# Shaping a nanobody against a glycine radical domain-containing protein

The surface covered by this nanobody was mostly helical, with nonpolar side chains at its centre and acidic and polar ones around them. It belonged to a glycine radical domain-containing protein from Eubacteriales, and the sequence used may be only one domain of that protein. All structures and binding outcomes here were predictions from modelled interfaces, not measurements.

Target sequence: MDKTLESFLHPHRKPNLKVRLKGFDEEFEFRQLSANEGIEVAKDSASKDLPGSLPLVPTMAAAMVKPNLRSKELQDALSEKCGHKIMEPYDALIELITDSELAELMKAYSDFVNANADFMDGVKEAKNA

Starting nanobody sequence: QVQLQESGGGLVQAGGSLRLSCAAAGRTDSIFAMGWFRQAPGKEREFVGTMFRSIDWLYYADSVKGRFIISRDNAKNTVYLQMNSLKPEDTAVYYCAAIILNKELSKFLPYWGQGTQVTVSS

Computed backbone of the complex, before any changes:
């Protein structure tokens, strides 16, 4: 195998994000999205007309590898629990967790994809002013 | 079920600062996030920033990062928008929104205040 080809086929990536929520026995896990996946999520977010910062939620749902939000077993269980059909990762995520848990995941995921501590430093300076 | 009242708008010169307030009343324990939006004449309503109820996290639009700061006073159920280094393009009606998650609909439902005018002169 060409050594240059091997290098491009096996990039070095940061590890998946793992988040422990108190209501669950296992960690939530997120991966990086591919460029194609990012394009598809942007279309999905636009079609949902989500207010403000909430376009992050469809992105999180697409990036989640544990639990598997595309699992038919998971979606069917959630559909039965809530009384309407769950067929998309976004809807599954919304039903699976509490609103406070969603906010915790949003913060952790935002840090994972942005890697920019200046956002939090700006918040601390405002509180002290 | 949630009532919002903004205050603190006005006229300010470029480079100046202004602090907006948004007092929430009613069923405030159901709020997922509170946020600020703005609308300039002839333009669509634009996201400014969001504060989440249950965690200490703030999220801002790129156009205001580093200049605008959201804070809260839980005792008064009030969220603030400190606007620094103001520019003429920040001129808009600023709206407070309370965002409630309705799980039955899988929708985030905004409740809006009346808005407060901010005018930045050059």

Residues were numbered sequentially along each chain, not by an antibody scheme. At the start, the binder's CDR1 and CDR2 lay along the target helix running from D99 to S110. CDR3 reached the target's L54, V57, I94 and I97, while the framework residues F37 and F47 covered the target loop at P51 and G52. Each variant was made from the best design so far, called the current lead, and compared with it.

## Aromatic side chains across the interface

The first variant changed T to S at position 50 and W to Y at position 57, both in CDR2, and was less likely to bind, by the model. Binder T50 had only grazed the target's S53, whereas W57 had rested against the target's M106, K107 and S110. The variant could not be placed reliably, so its new contacts were unknown. Tyrosine's smaller ring may have covered that helix less well, but the effects of the two changes could not be separated.

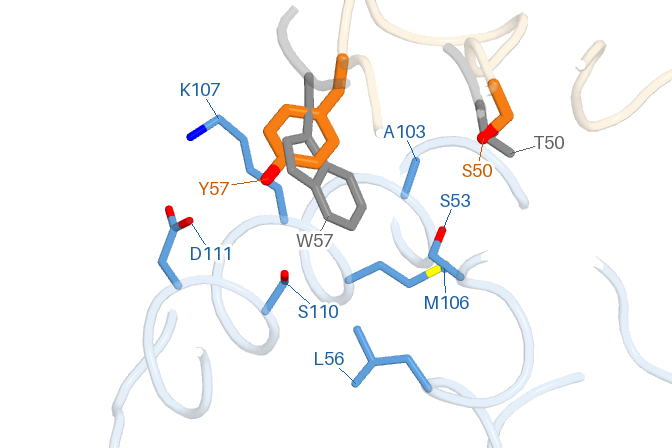
W to Y at position 57 and T to S at position 50, near target S53, M106, K107 and S110, with old side chains gray, new ones orange and target residues blue. Here and below, any dashes link polar atoms that lie close in one sampled model; the discussion ignores those that don't recur across predictions.

With W to E at position 57 alone, the model rated binding far less likely and found no dependable pose. Glutamate might in principle have paired with the target's K107, but it lacked a broad face to lay over methionine and the hydrocarbon stem of lysine. The result suggested that nonpolar coverage mattered more here than a complementary charge.

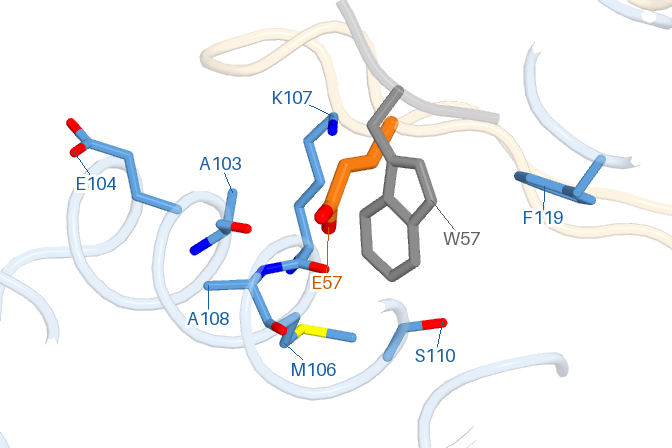
W to E at position 57, laid onto the earlier design's pose, near target M106, K107 and S110.

Changing F to D at position 32 in CDR1, together with S to N at position 106 in CDR3, made the nanobody far less likely to bind, by the model. Binder F32 had nestled among the target's L54, D99, L102, A103 and M106, while binder S106 had only skimmed H84, Y90, D91 and I94. No trustworthy pose emerged. Placing a carboxylate in a largely greasy site, next to the target's own D99, was a plausible cause, though it was not tested alone.

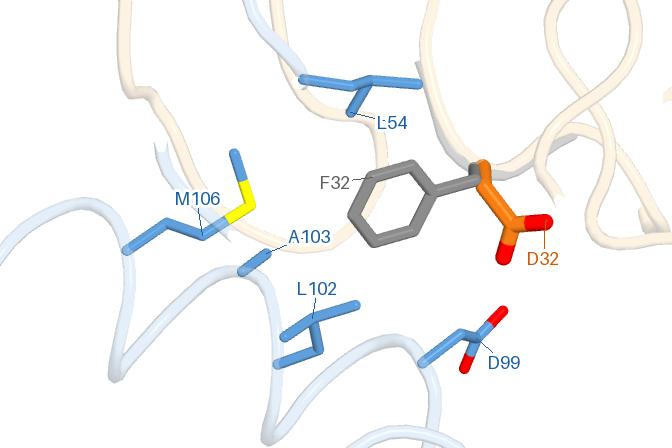
F to D at position 32, laid onto the earlier design's pose, among target L54, D99, L102, A103 and M106.

The next variant paired W to E at position 57 with F to E at position 108, and its predicted likelihood of binding was far lower. Besides giving up the tryptophan's contacts, it removed a CDR3 ring that had sat against the target's L54, V57, I94 and L102. Its placement was again uncertain. A charge would be expected to suit those aliphatic residues poorly, but the change at position 57 had already caused a large drop by itself, so the cost at position 108 remained unknown.

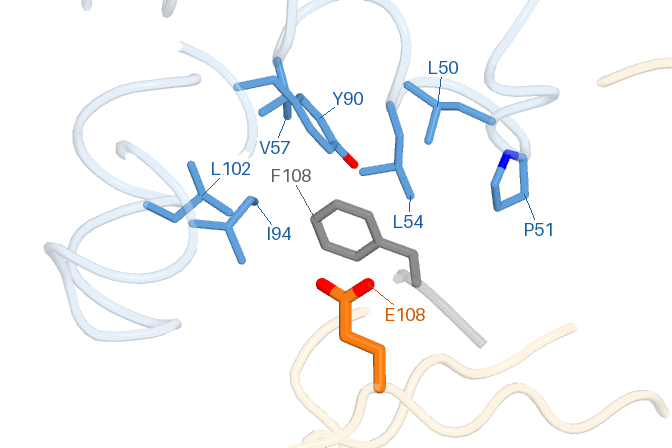
F to E at position 108, laid onto the earlier design's pose, near target L54, V57, I94 and L102.

## Loop contacts from target I94 to K107

K to W at position 103, in CDR3, left the binder far less likely to bind, by the model. The lysine had leaned on the target's I94 and hydrogen-bonded to the backbone of I97. With tryptophan, the model could not settle on an arrangement. A rigid, neutral ring was probably a poor substitute for a flexible, positive side chain reaching toward backbone oxygens.

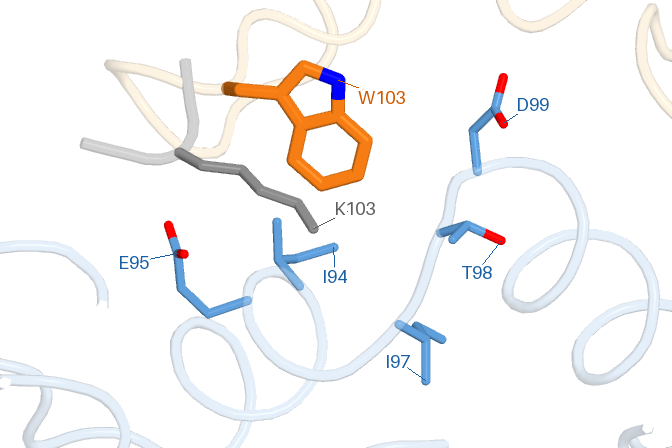
K to W at position 103, beside target I94, E95, I97, T98 and D99.

After a change of I to Q at position 55, in CDR2, the model judged binding less likely. The isoleucine had lain against the target's A103, E104 and K107, and the glutamine variant had no reliable pose. Although two of those neighbours were charged, their stems and the alanine could form a nonpolar shelf, which may have suited a branched hydrocarbon better than an amide.

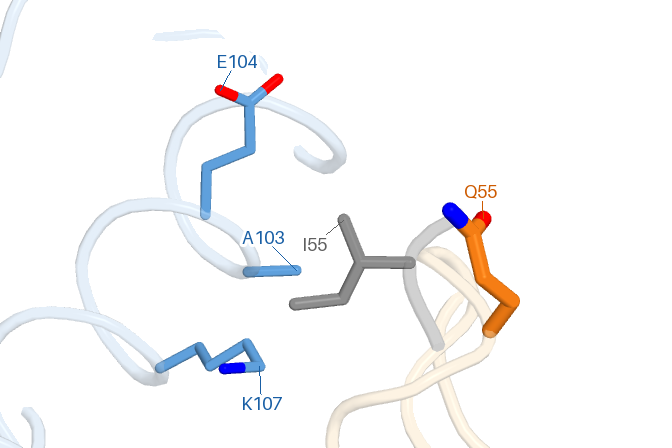
I to Q at position 55, laid onto the earlier design's pose, near target A103, E104 and K107.

A variant with K to R at position 103 was more likely to bind, by the model. Arginine retained the lysine's contact with the target's I94 and its hydrogen bond to the I97 backbone. It added a hydrogen bond to the I94 backbone, contact with T98 and a salt bridge to D99, and the overall pose shifted. Its guanidinium group can donate hydrogen bonds in several directions, which probably let it serve the backbone and the acid together. This variant became the current lead, the first to replace the starting design.

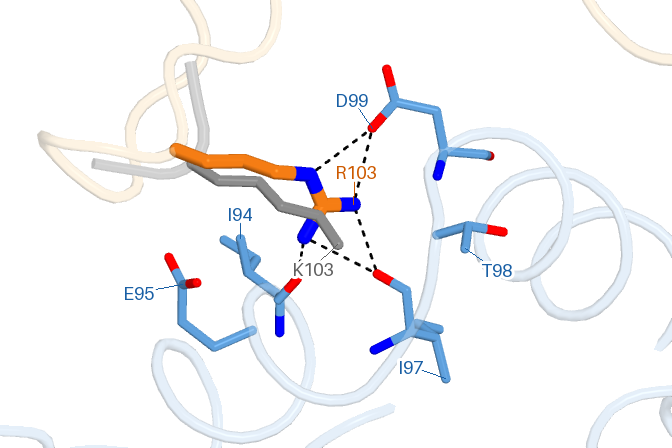
K to R at position 103, beside target I94, E95, I97, T98 and D99.

## CDR3 and the edges of the interface

L to A at position 58 in CDR2 and L to I at position 109 in CDR3 together raised the modelled likelihood of binding. Neither position touched the target consistently, before or after, so the contacts did not explain the gain. An indirect effect on loop shape was possible, but neither change could be singled out. Both were carried forward in the current lead.

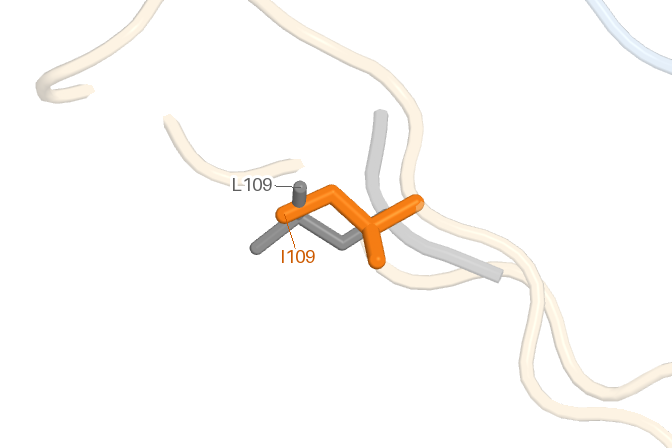
L to I at position 109, with no target residue close enough to be drawn.

Two CDR3 changes, L to T at position 101 and S to Q at position 106, gave a variant that the model found far less likely to bind. Binder position 101 exchanged its nonpolar contact with the target's I94 for a hydrogen bond to D99. The glutamine, replacing a serine that had hardly met the target, hydrogen-bonded to H84 and pressed against H84 and D91. Elsewhere, binder F32 lost the target's M106, F37 moved from P51 to S53, and Y59 lost S53, while binder F47 and F52 picked up P55 and L54, respectively. The new polar contacts apparently did not compensate for the disturbed packing.

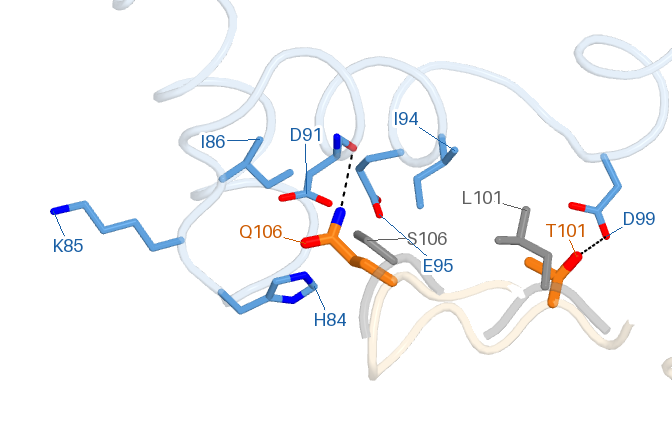
S to Q at position 106 and L to T at position 101, near target H84, D91, I94 and D99.

The combination of E to R at position 104 and P to L at position 110, also in CDR3, was more likely to bind, by the model. Binder position 104 only brushed the target's H84 with either side chain. Leucine 110 reached the target's P51, where the binder's proline had made no lasting contact. Binder T50 also gained a hydrogen bond to the target's S53, although F32 lost touch with L54. The added nonpolar contact may have helped, as may the charge reversal in a loop facing the target's acidic D91 and E95, but neither change was isolated. The pair was kept in the current lead.

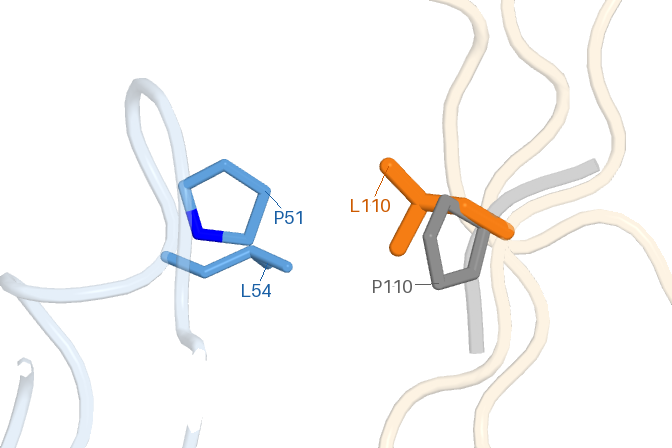
P to L at position 110, near target P51 and L54.

When R to Y at position 103 was combined with S to D at position 106, predicted binding became far less likely. Tyrosine still touched the target's I94 and hydrogen-bonded to the D99 backbone, but lost the arginine's salt bridge and its bonds to the I94 and I97 backbone. The aspartate hydrogen-bonded to the target's H84 and met I94 and E95, yet brought its negative charge close to D91 and E95. Binder R53 formed a salt bridge with the target's D99, and F108 lost contact with L50. Both the missing arginine and the charge repulsion could have contributed.

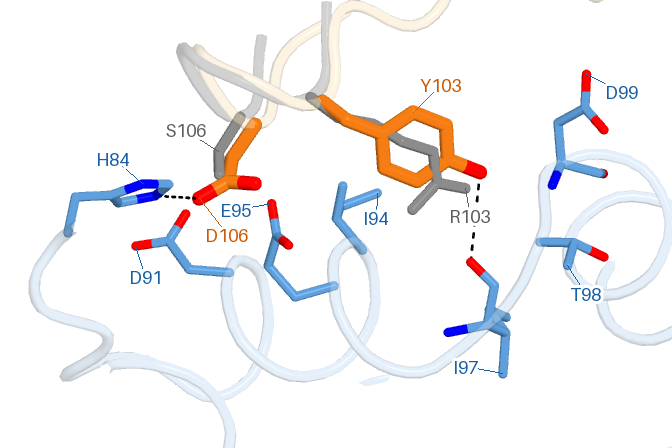
R to Y at position 103 and S to D at position 106, near target H84, D91, I94, E95, I97 and D99.

## CDR1, CDR2 and their CDR3 neighbours

D to S at position 29, in CDR1, left the nanobody about as likely to bind as the current lead, by the model. Neither side chain had a persistent contact with the target, which fitted the indifference to losing this charge. The change was not kept.

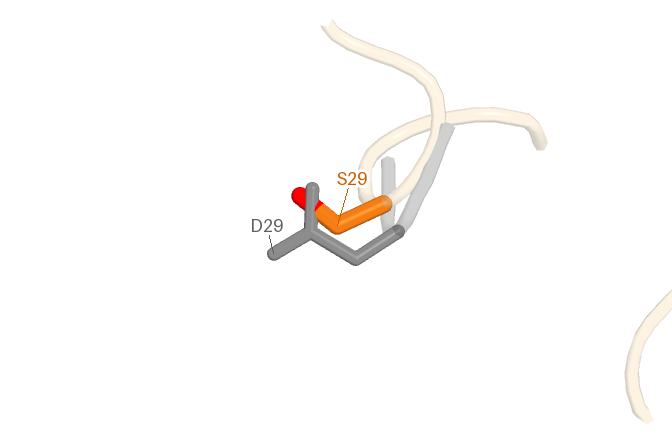
D to S at position 29, with no target residue close enough to be drawn.

For Y to F at position 59, in CDR2, the modelled likelihood of binding was essentially unchanged. The tyrosine had touched the target's S53 and L56, and phenylalanine kept only S53. The hydroxyl and the L56 contact therefore seemed to add little. The current lead retained its tyrosine.

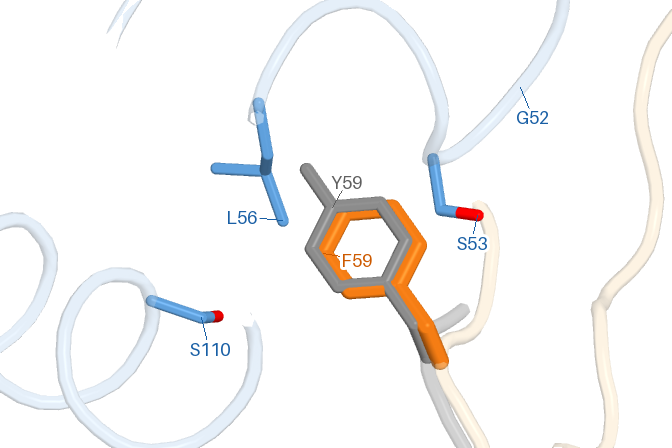
Y to F at position 59, near target G52, S53, L56 and S110.

A variant carrying T to H at position 50 and R to Y at position 103 was far less likely to bind, by the model. Histidine preserved the threonine's hydrogen bond to the target's S53. Tyrosine lay against the target's I94, T98 and D99 and bonded to the D99 backbone, again without the arginine's salt bridge or its bonds to I94 and I97. Binder F52 and S106 gained contacts with the target's A103 and I94, respectively, while binder I99 lost L54. Tyrosine 103 was never tested alone, but its two results agreed with the tryptophan result in suggesting that a ring could not replace a long, positive side chain there.

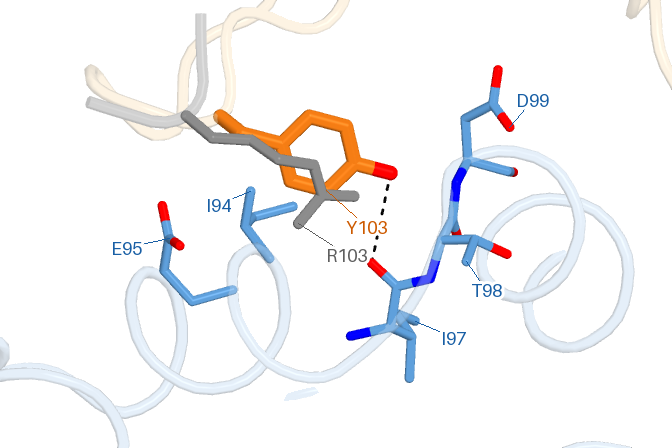
R to Y at position 103, beside target I94, E95, I97, T98 and D99.

The single change F to Y at position 32 made binding far less likely in the model. Phenylalanine had contacted the target's D99, L102, A103 and M106, whereas tyrosine held only D99 and L102. Binder I99 also lost the target's L54, and F108 lost L50. The site apparently had little room, or no suitable partner, for an added hydroxyl, and the disturbance spread to CDR3. The same difference of one hydroxyl had hardly mattered at position 59.

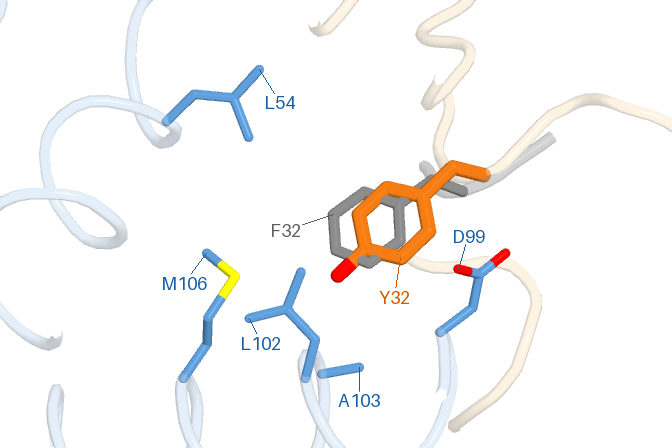
F to Y at position 32, among target L54, D99, L102, A103 and M106.

With T to N at position 50 and L to Y at position 101, the binder was less likely to bind, by the model. Asparagine kept the hydrogen bond to the target's S53 and added one to its backbone, and tyrosine touched I94 as leucine had. Binder F32 regained the target's L54, F52 reached A103, and I99 moved from L54 to P51. However, binder F37 lost P51, and R103 lost its bond to the target's I94 backbone. The larger side chains may have nudged their neighbours out of place, outweighing the extra hydrogen bond.

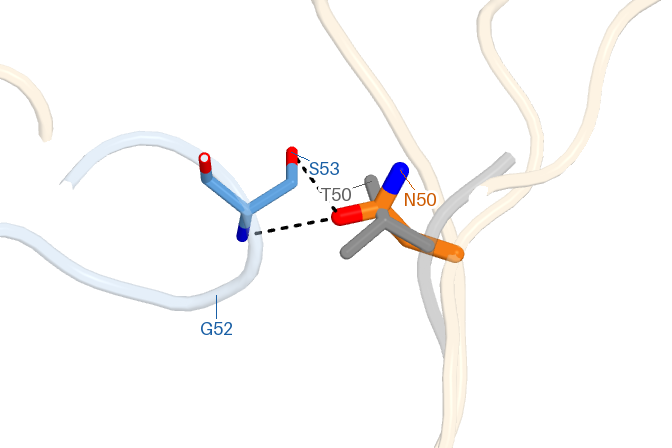
T to N at position 50, near target G52 and S53.

## The whole interface

The best design overall differed from the start by L to A at position 58, K to R at position 103, E to R at position 104, L to I at position 109 and P to L at position 110. By the model, it was far more likely to bind than the starting nanobody, and its interface was predicted with confidence.

Final nanobody sequence: QVQLQESGGGLVQAGGSLRLSCAAAGRTDSIFAMGWFRQAPGKEREFVGTMFRSIDWAYYADSVKGRFIISRDNAKNTVYLQMNSLKPEDTAVYYCAAIILNRRLSKFILYWGQGTQVTVSS

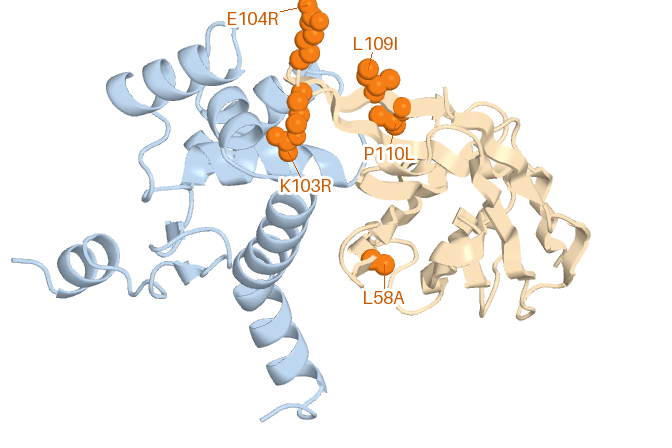
The whole final complex, with the target pale blue, the binder pale orange and the side chains that differ from the start shown as orange spheres.

The predictions favored nonpolar coverage of the target helix around A103 and M106, with phenylalanine at binder position 32, isoleucine at 55 and tryptophan at 57. Beside these, they favored arginine at binder position 103, able to reach the target's I94 and I97 backbone and its acidic D99. Binder I99, L101, F108 and L110 extended the nonpolar coverage over the target's L50, P51, L54, V57 and I94, and T50 supplied a hydrogen bond to S53, although none of these five positions was tested alone. Binder positions 29 and 59 tolerated the modest changes tried.

The predictions disfavored a hydroxyl on the ring at binder position 32, an amide at 55, an acid at 57 and aromatic rings at 103. Less directly, they argued against acids at 32 and 108, and against replacing the small serine at 106 with an amide or acid near the target's D91 and E95. Above all, they favored keeping the nonpolar packing and the arginine's network intact over adding hydrogen bonds at their expense.